Binder design against a DUF4352 domain-containing protein

A surface of strands and loops, rich in serine, asparagine and tyrosine, poses a chemical problem: its polar groups are already well served by water, and a binder must replace any hydrogen bonds it displaces. The target here was such a surface on a DUF4352 domain-containing protein from Filimonas. All structures and binding outcomes below were computed, not measured.

Target sequence: MKRLSYAMCFLTIVLVQTTAFSQSTCDEVKKENEYLRKALKITTPVKTATSLNIDFNLIKAEGNKKEQTVTLTLTIVNHEANQRVNFNNAKAIDTEGNEYETYEISIGSSSSSNTVYTDTPVKTTIRFKKVLPSTLIFKLIPINYYHENKSGVVTFEYKDIPIDWK

Starting sequence of the 86-residue helical minibinder: SPKLRRMEELVQQMKELLAARGDLTDDQINKLEFLLEMLEMAMDEGASKEEMAQIVEDAMHVAKTPEPSAKKFRELAEKLLAVIKQ

Predicted structure:
Amino acid sequence: MKRLSYAMCFLTIVLVQTTAFSQSTCDEVKKENEYLRKALKITTPVKTATSLNIDFNLIKAEGNKKEQTVTLTLTIVNHEANQRVNFNNAKAIDTEGNEYETYEISIGSSSSSNTVYTDTPVKTTIRFKKVLPSTLIFKLIPINYYHENKSGVVTFEYKDIPIDWK
Amino acid sequence: SPKLRRMEELVQQMKELLAARGDLTDDQINKLEFLLEMLEMAMDEGASKEEMAQIVEDAMHVAKTPEPSAKKFRELAEKLLAVIKQ
Repeated sequence: MKRLSYAMCFLTIVLVQTTAFSQSTCDEVKKENEYLRKALKITTPVKTATSLNIDFNLIKAEGNKKEQTVTLTLTIVNHEANQRVNFNNAKAIDTEGNEYETYEISIGSSSSSNTVYTDTPVKTTIRFKKVLPSTLIFKLIPINYYHENKSGVVTFEYKDIPIDWK
Repeated sequence: SPKLRRMEELVQQMKELLAARGDLTDDQINKLEFLLEMLEMAMDEGASKEEMAQIVEDAMHVAKTPEPSAKKFRELAEKLLAVIKQ
């Protein structure tokens, strides 16, 4: 009777401790995962284009009704050695085939020409003007840039980008 | 070749204009210097007329402000475009 009673109590204590430890560890991992997901969700791109081992992450496309402008916000991540890039122009084409061209591009705090450091995000904005608020989607957005190690213009594009009018 | 030599002469004049700065902004200078470097690389690599013309047209857009130095740069760029398209 004493051996069986101690064995059952011991088995119960071990099970409770194992369960509590497992739940405590799982709860800590869940909290950390939830925090990481929230931070990642804030920076999760709508679309990503990759060109010459550079990721061009489109974060948002915001319209301003009063100004009749659409601003694309990108984060650019270069996976090569530090290098200079120069944005030239971008076009946007709506579902009716209307074209919008812009040279209003900034990279970081500078102009459309800047150094993009290895694995270091750089905020980039592209602003289109004279866009009517009735424009709901940019069907195609071709973007041209120059890479310091390539002689010709390089093009990447986004497709089917909804505009968030404010 | 006579064409390439003429192109090189115009590029050199444009570089001299940027070195003098004039009323060009620092941002314009930085962008235009980079585009001229890309053009020189394209010329050395035997890029197509279309590729070279695109670089020059992009430079003209950077310099489309009304200031005299920007106007002079665009005048040189128009001459350069004409040579490229020959």

Each trial was made on the baseline, the best design so far, and compared with it. Changed residues always belong to the binder, and the residues they touch to the target.

Trial 1 changed D to S at position 27, F to W at position 34 and E to D at position 45, all on helix 2. The starting design had no reliable placement on the target, so their contacts were unknown. Predicted binding was reduced, and the changes were dropped. The variant was also unplaced, leaving no contacts to explain why.

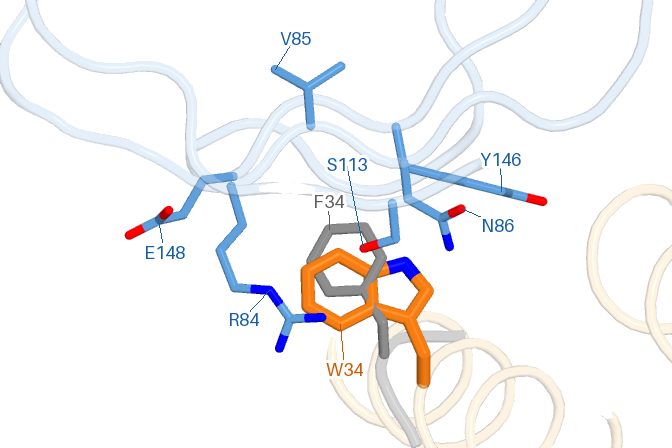
F to W at position 34 near target R84, Y146 and E148, with the old side chain gray, the new one orange and target residues blue. Dashes in these pictures mark polar contacts in a single prediction; the description keeps to bonds found in a majority of the models.

Trial 2 changed M to K at position 41, also on helix 2 and without known contacts. Predicted binding improved, and this became the baseline. The binder now had a defined pose, with K41 hydrogen bonded to the backbone of target E148. Lysine's amine, unlike methionine, can donate hydrogen bonds, which probably suited this polar loop.

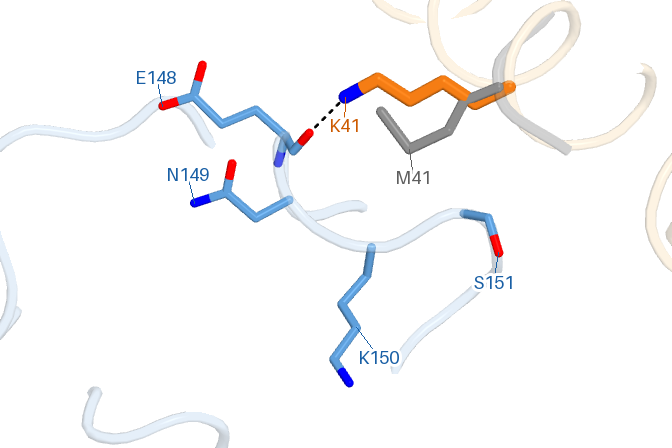
M to K at position 41, with target E148, N149, K150 and S151.

Trial 3 changed A to E at position 19, M to N at position 38 and H to R at position 61. A19, on helix 1, had no lasting target contact; M38, on helix 2, lay against Y146 and E148; H61, on helix 3, packed and hydrogen bonded with Y103. Predicted binding improved greatly, and all three were kept.

N38 lay against Y146 and S151 and hydrogen bonded to the backbone of H147, K150 and G152. E19 still had no lasting contact, and R61 contacted Y103 as histidine had. Binder F34 gained contact with H147, while K41 traded its E148 bond for packing against N149 and K150. Asparagine's amide, both donor and acceptor, plausibly satisfied the loop backbone, although the gain cannot be assigned to one change.

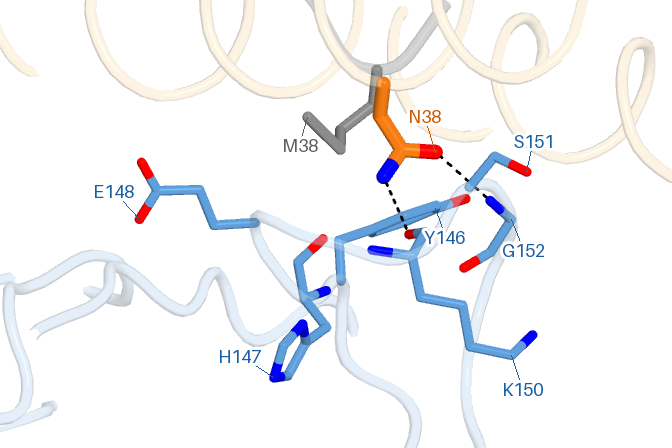
M to N at position 38, with target Y146, H147, K150 and G152.

Trial 4 changed F to E at position 34, E to R at position 45 and E to Y at position 51. F34 had covered R84, V85, N86, Y146, H147 and E148; E45 had hydrogen bonded to S151; E51, on helix 3, had rested on G152. The set was predicted to be very harmful and was discarded. No reliable pose remained. Replacing a broadly packed ring with a charge was a likely cause, though not isolated.

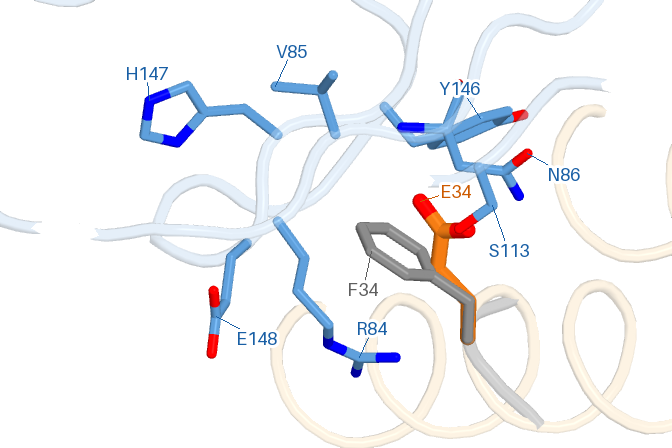
F to E at position 34, laid onto the earlier pose, with target R84, N86 and Y146.

Trial 5 changed N to D at position 30, a helix 2 residue with no persistent target contact. Predicted binding was essentially unchanged, so the baseline stayed. D30 formed a hydrogen bond to S113, perhaps worth little more than the bonds to water it replaced.

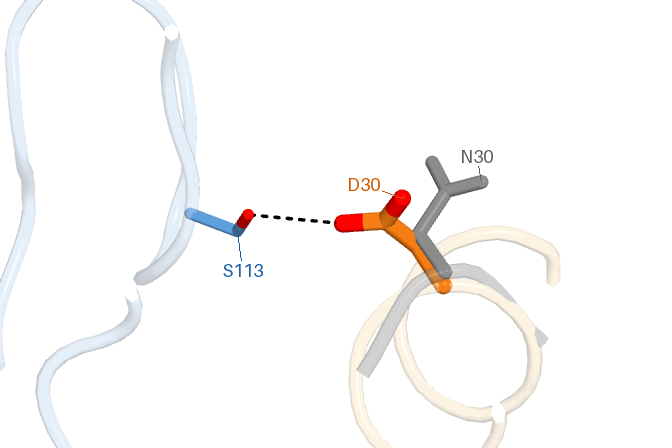
N to D at position 30, with target S113.

Trial 6 changed D to E at position 27, which had hydrogen bonded to S111, and E to R at position 51, which had rested on G152. Predicted binding fell sharply, and neither was kept. The binder could no longer be placed confidently. The longer acid may have overshot S111, or arginine may have fitted poorly beside the loop.

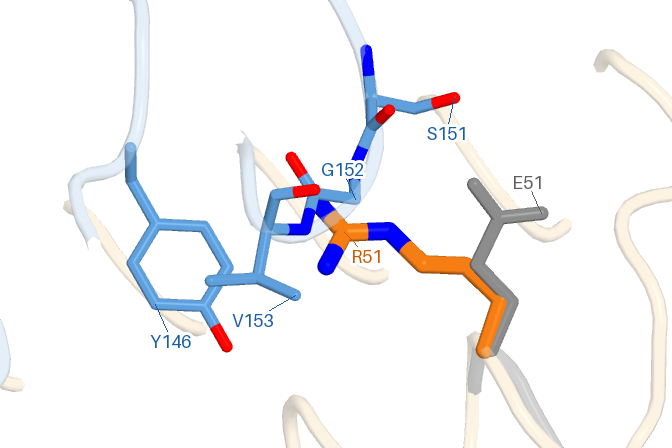
E to R at position 51, laid onto the earlier pose, with target S151, G152 and V153.

Trial 7 changed only D to N at position 27, the partner of target S111. This was predicted to be very harmful and was rejected. The pose became uncertain. Since the two side chains have nearly the same shape, the carboxylate's charge or its strength as an acceptor probably mattered.

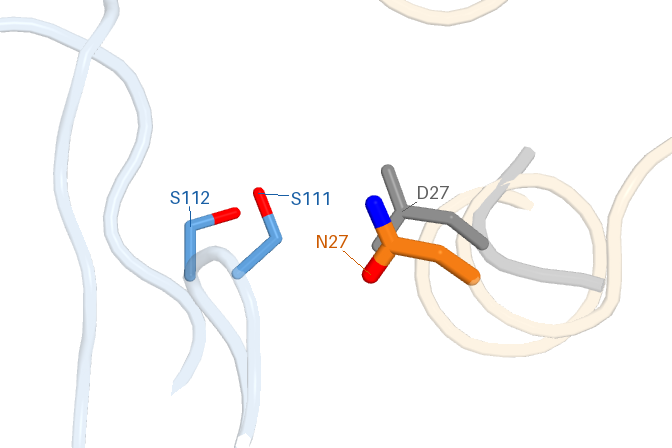
D to N at position 27, with target S111 and S112.

Trial 8 changed N to H at position 38, where asparagine had bonded to the backbone of H147, K150 and G152. Predicted binding was greatly reduced, and asparagine stayed. Histidine kept the H147 and K150 bonds but lost G152, and touched E148 instead of S151. Binder F34 lost H147, and K41 left N149 and K150 for its earlier E148 bond. The ring was probably too bulky to fit the loop as the amide had.

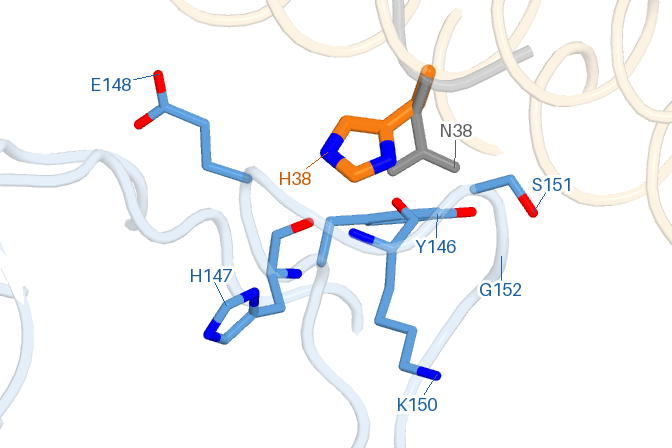
N to H at position 38, with target H147, K150 and G152.

Trial 9 changed K to D at position 31, E to L at position 45 and Q to L at position 54. K31 had hydrogen bonded to S112 and E45 to S151, while Q54, on helix 3, had grazed Y146 and V153. Predicted binding dropped steeply, and the set was dropped. No dependable pose emerged. Disrupting serine hydrogen bonds at both ends of the helix 2 contact face may have been responsible.

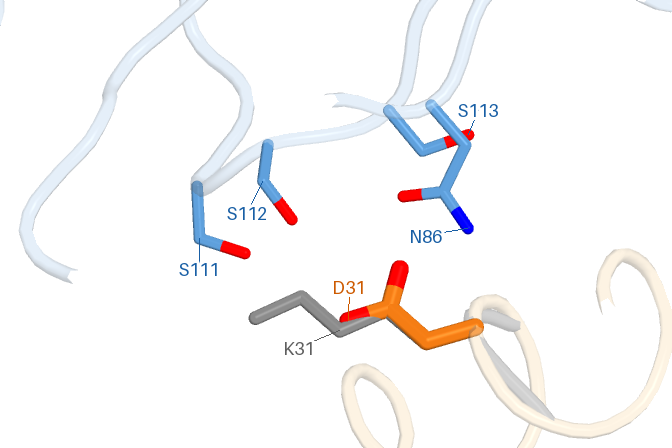
K to D at position 31, laid onto the earlier pose, with target S111, S112 and S113.

Trial 10 changed N to D at position 30, which lacked a lasting contact, and E to V at position 51, which had rested on G152. The pair was predicted to be helpful and entered the baseline. D30 again bonded to S113, while V51 only brushed G152. Because D30 alone had been neutral, the gain pointed to valine or to the combination. The contacts did not explain it, though removing a charge beside the loop may have helped.

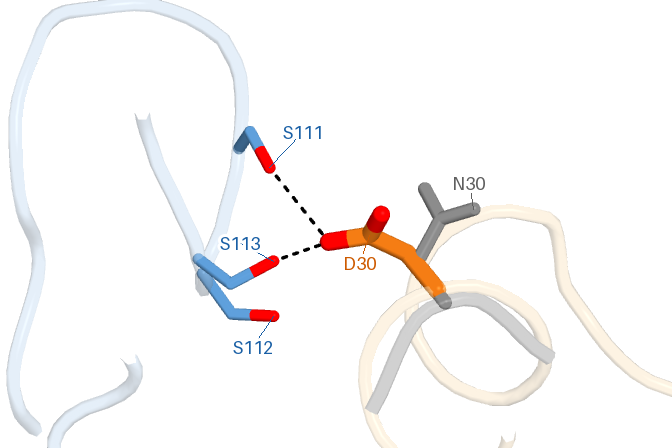
N to D at position 30, with target S111, S112 and S113.

Trial 11 changed D to E at position 27, N to E at position 38 and E to R at position 45. D27 now only grazed S111 and S112, N38 held the loop backbone, and E45 bonded to S151. The changes were predicted to be very harmful and were not kept. The pose was lost. Among other possible causes, glutamate cannot ordinarily donate hydrogen bonds to backbone carbonyls as asparagine can.

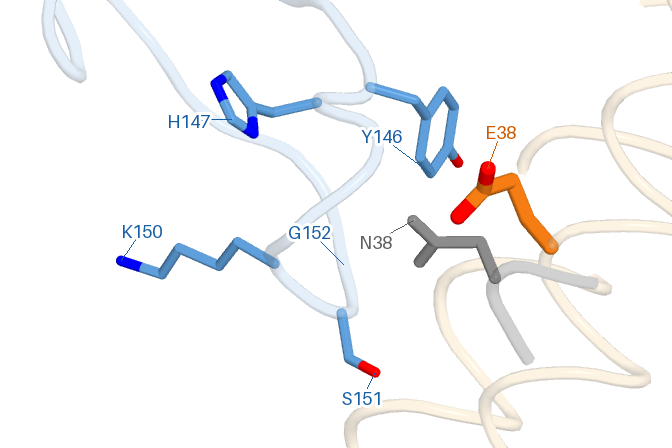
N to E at position 38, with target H147, K150 and G152.

Trial 12 changed L to D at position 35, a helix 2 residue lying against Y146. Predicted binding was much reduced, so leucine stayed. D35 touched Y146 and hydrogen bonded to it, but the binder sat in a different pose. The new bond apparently could not compensate for losing nonpolar contact with the ring.

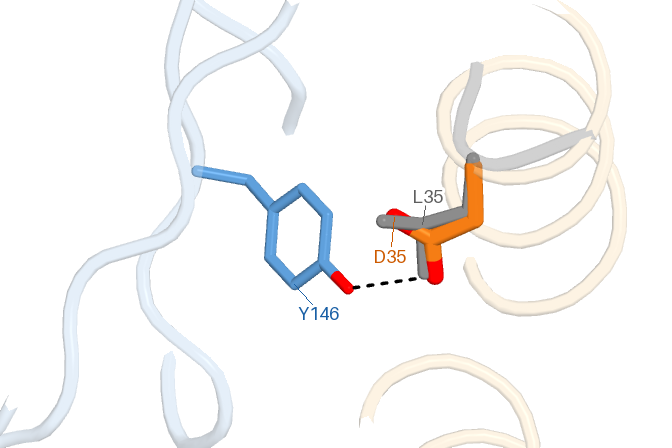
L to D at position 35, with the old binder laid onto the new pose beside target Y146.

Trial 13 changed D to Q at position 30, N to Q at position 38 and K to M at position 41. D30 had bonded to S113, N38 to the loop backbone, and K41 had lain along N149, K150 and S151. Predicted binding fell heavily, and the baseline stood. With no credible pose and several polar contacts altered together, the cause could not be singled out.

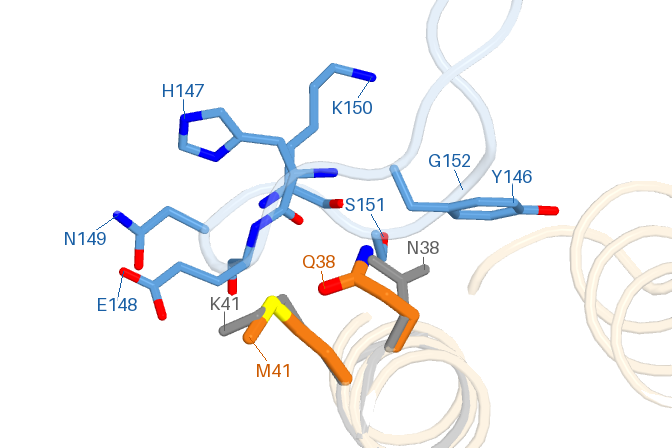
N to Q at position 38 and K to M at position 41, laid onto the earlier pose, with target Y146 through G152.

Trial 14 changed N to Q at position 38 alone, again at the contact with the H147, K150 and G152 backbone. It was predicted to be very harmful and was discarded. This change sufficed to leave the binder unplaced. Glutamine has the same amide, so its extra methylene probably put that group out of register with the loop.

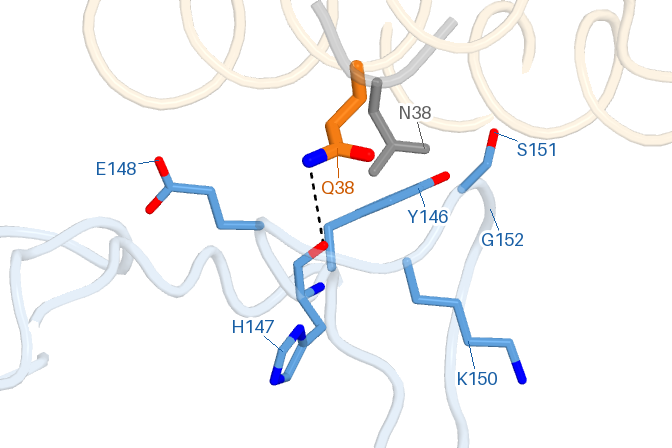
N to Q at position 38, with target H147, K150 and G152.

Trial 15 changed K to Q at position 41, D to E at position 58 and R to Q at position 61. K41 had lain along N149 to S151. On helix 3, D58 had packed and hydrogen bonded with N88 and Y146, and R61 with Y103. Predicted binding was strongly reduced, and none was kept. No reliable pose was found. Altered reach or the loss of positive charge could have been responsible.

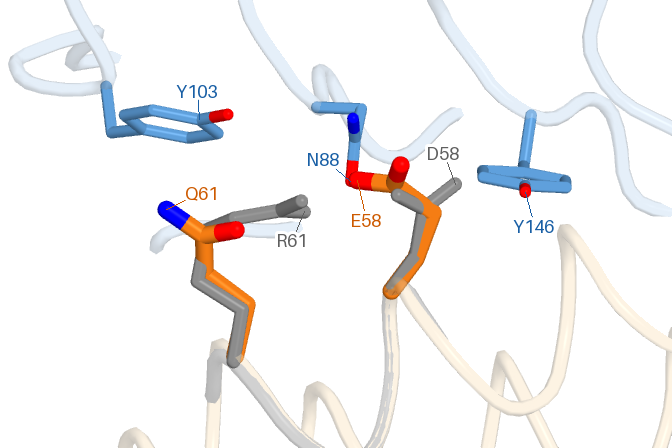
D to E at position 58 and R to Q at position 61, laid onto the earlier pose, with target N88, Y103 and Y146.

Trial 16 changed F to Y at position 34, N to T at position 38 and I to L at position 55. F34 had covered the strands and S113, N38 had held the loop, and I55 had lain against Y146 and G152. The combination was predicted to be very harmful and was rejected. The placement became uncertain. Threonine probably could not reproduce the amide's bonds, though the other changes may have contributed.

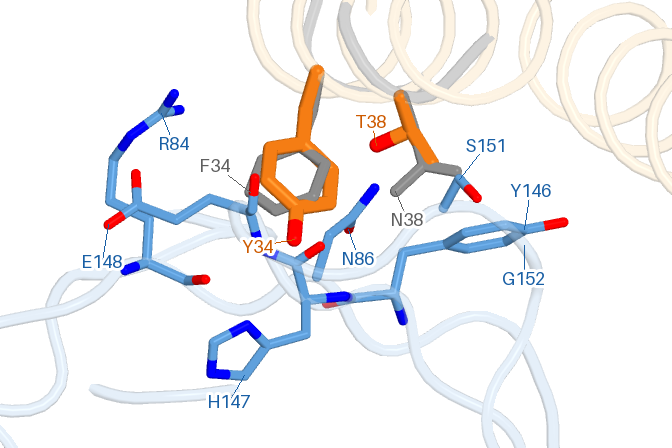
F to Y at position 34 and N to T at position 38, laid onto the earlier pose, with target R84, Y146 and H147.

Trial 17 changed Q to E at position 54, which had lightly touched Y146 and V153. Predicted binding was greatly reduced, and glutamine stayed. E54 packed against V153 and no longer touched Y146. These small shifts did not explain the loss, but a charge beside nonpolar valine may have been costly.

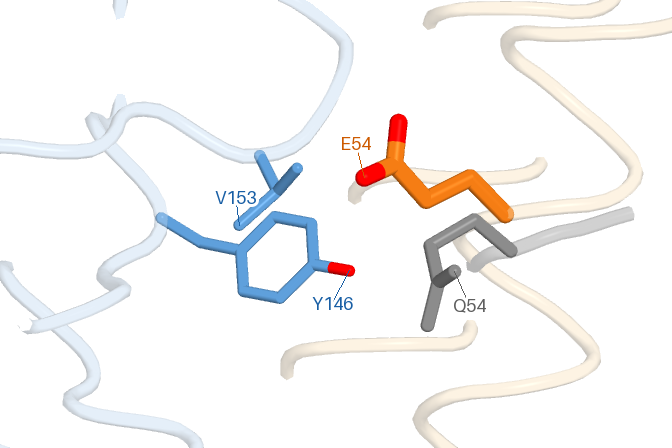
Q to E at position 54, with target Y146 and V153.

The best design was the one from trial 10, carrying E19, D30, N38, K41, V51 and R61. It had a confidently modelled interface and far better predicted binding than the start.

Final sequence: SPKLRRMEELVQQMKELLEARGDLTDDQIDKLEFLLENLEKAMDEGASKEVMAQIVEDAMRVAKTPEPSAKKFRELAEKLLAVIKQ

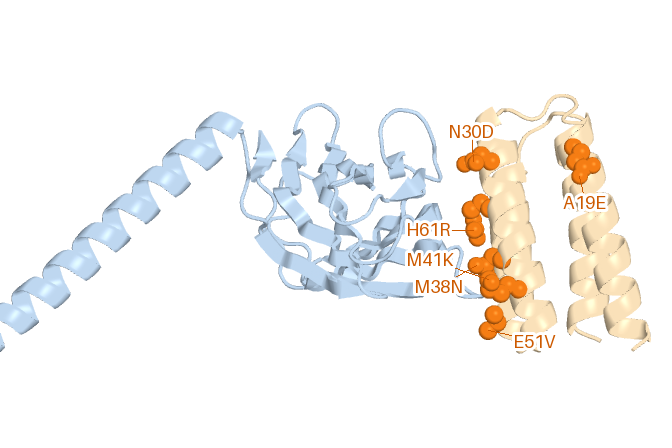
The final complex, with the target pale blue, the binder pale orange and side chains that differ from the start as orange spheres.

The predictions favored a binder that presented helices 2 and 3 to target Y146 and the following loop. They most clearly favored asparagine at position 38, a short amide matched to the loop backbone; histidine and glutamine were each predicted to be very harmful. Lysine was preferred to methionine at position 41, and leucine to aspartate at position 35. F34 and I55 supplied further nonpolar packing, though neither was changed alone.

Around this core, the favored design paired D58 with N88 and Y146, R61 with Y103, E45 with S151, K31 with S112 and D30 with S113, the last bringing no predicted gain by itself. Light contacts mattered too: the predictions preferred aspartate at position 27, glutamine at position 54 and, alongside D30, valine at position 51. They argued against resizing the side chain at position 38, removing the charge at position 27, and placing acids at positions 35 or 54.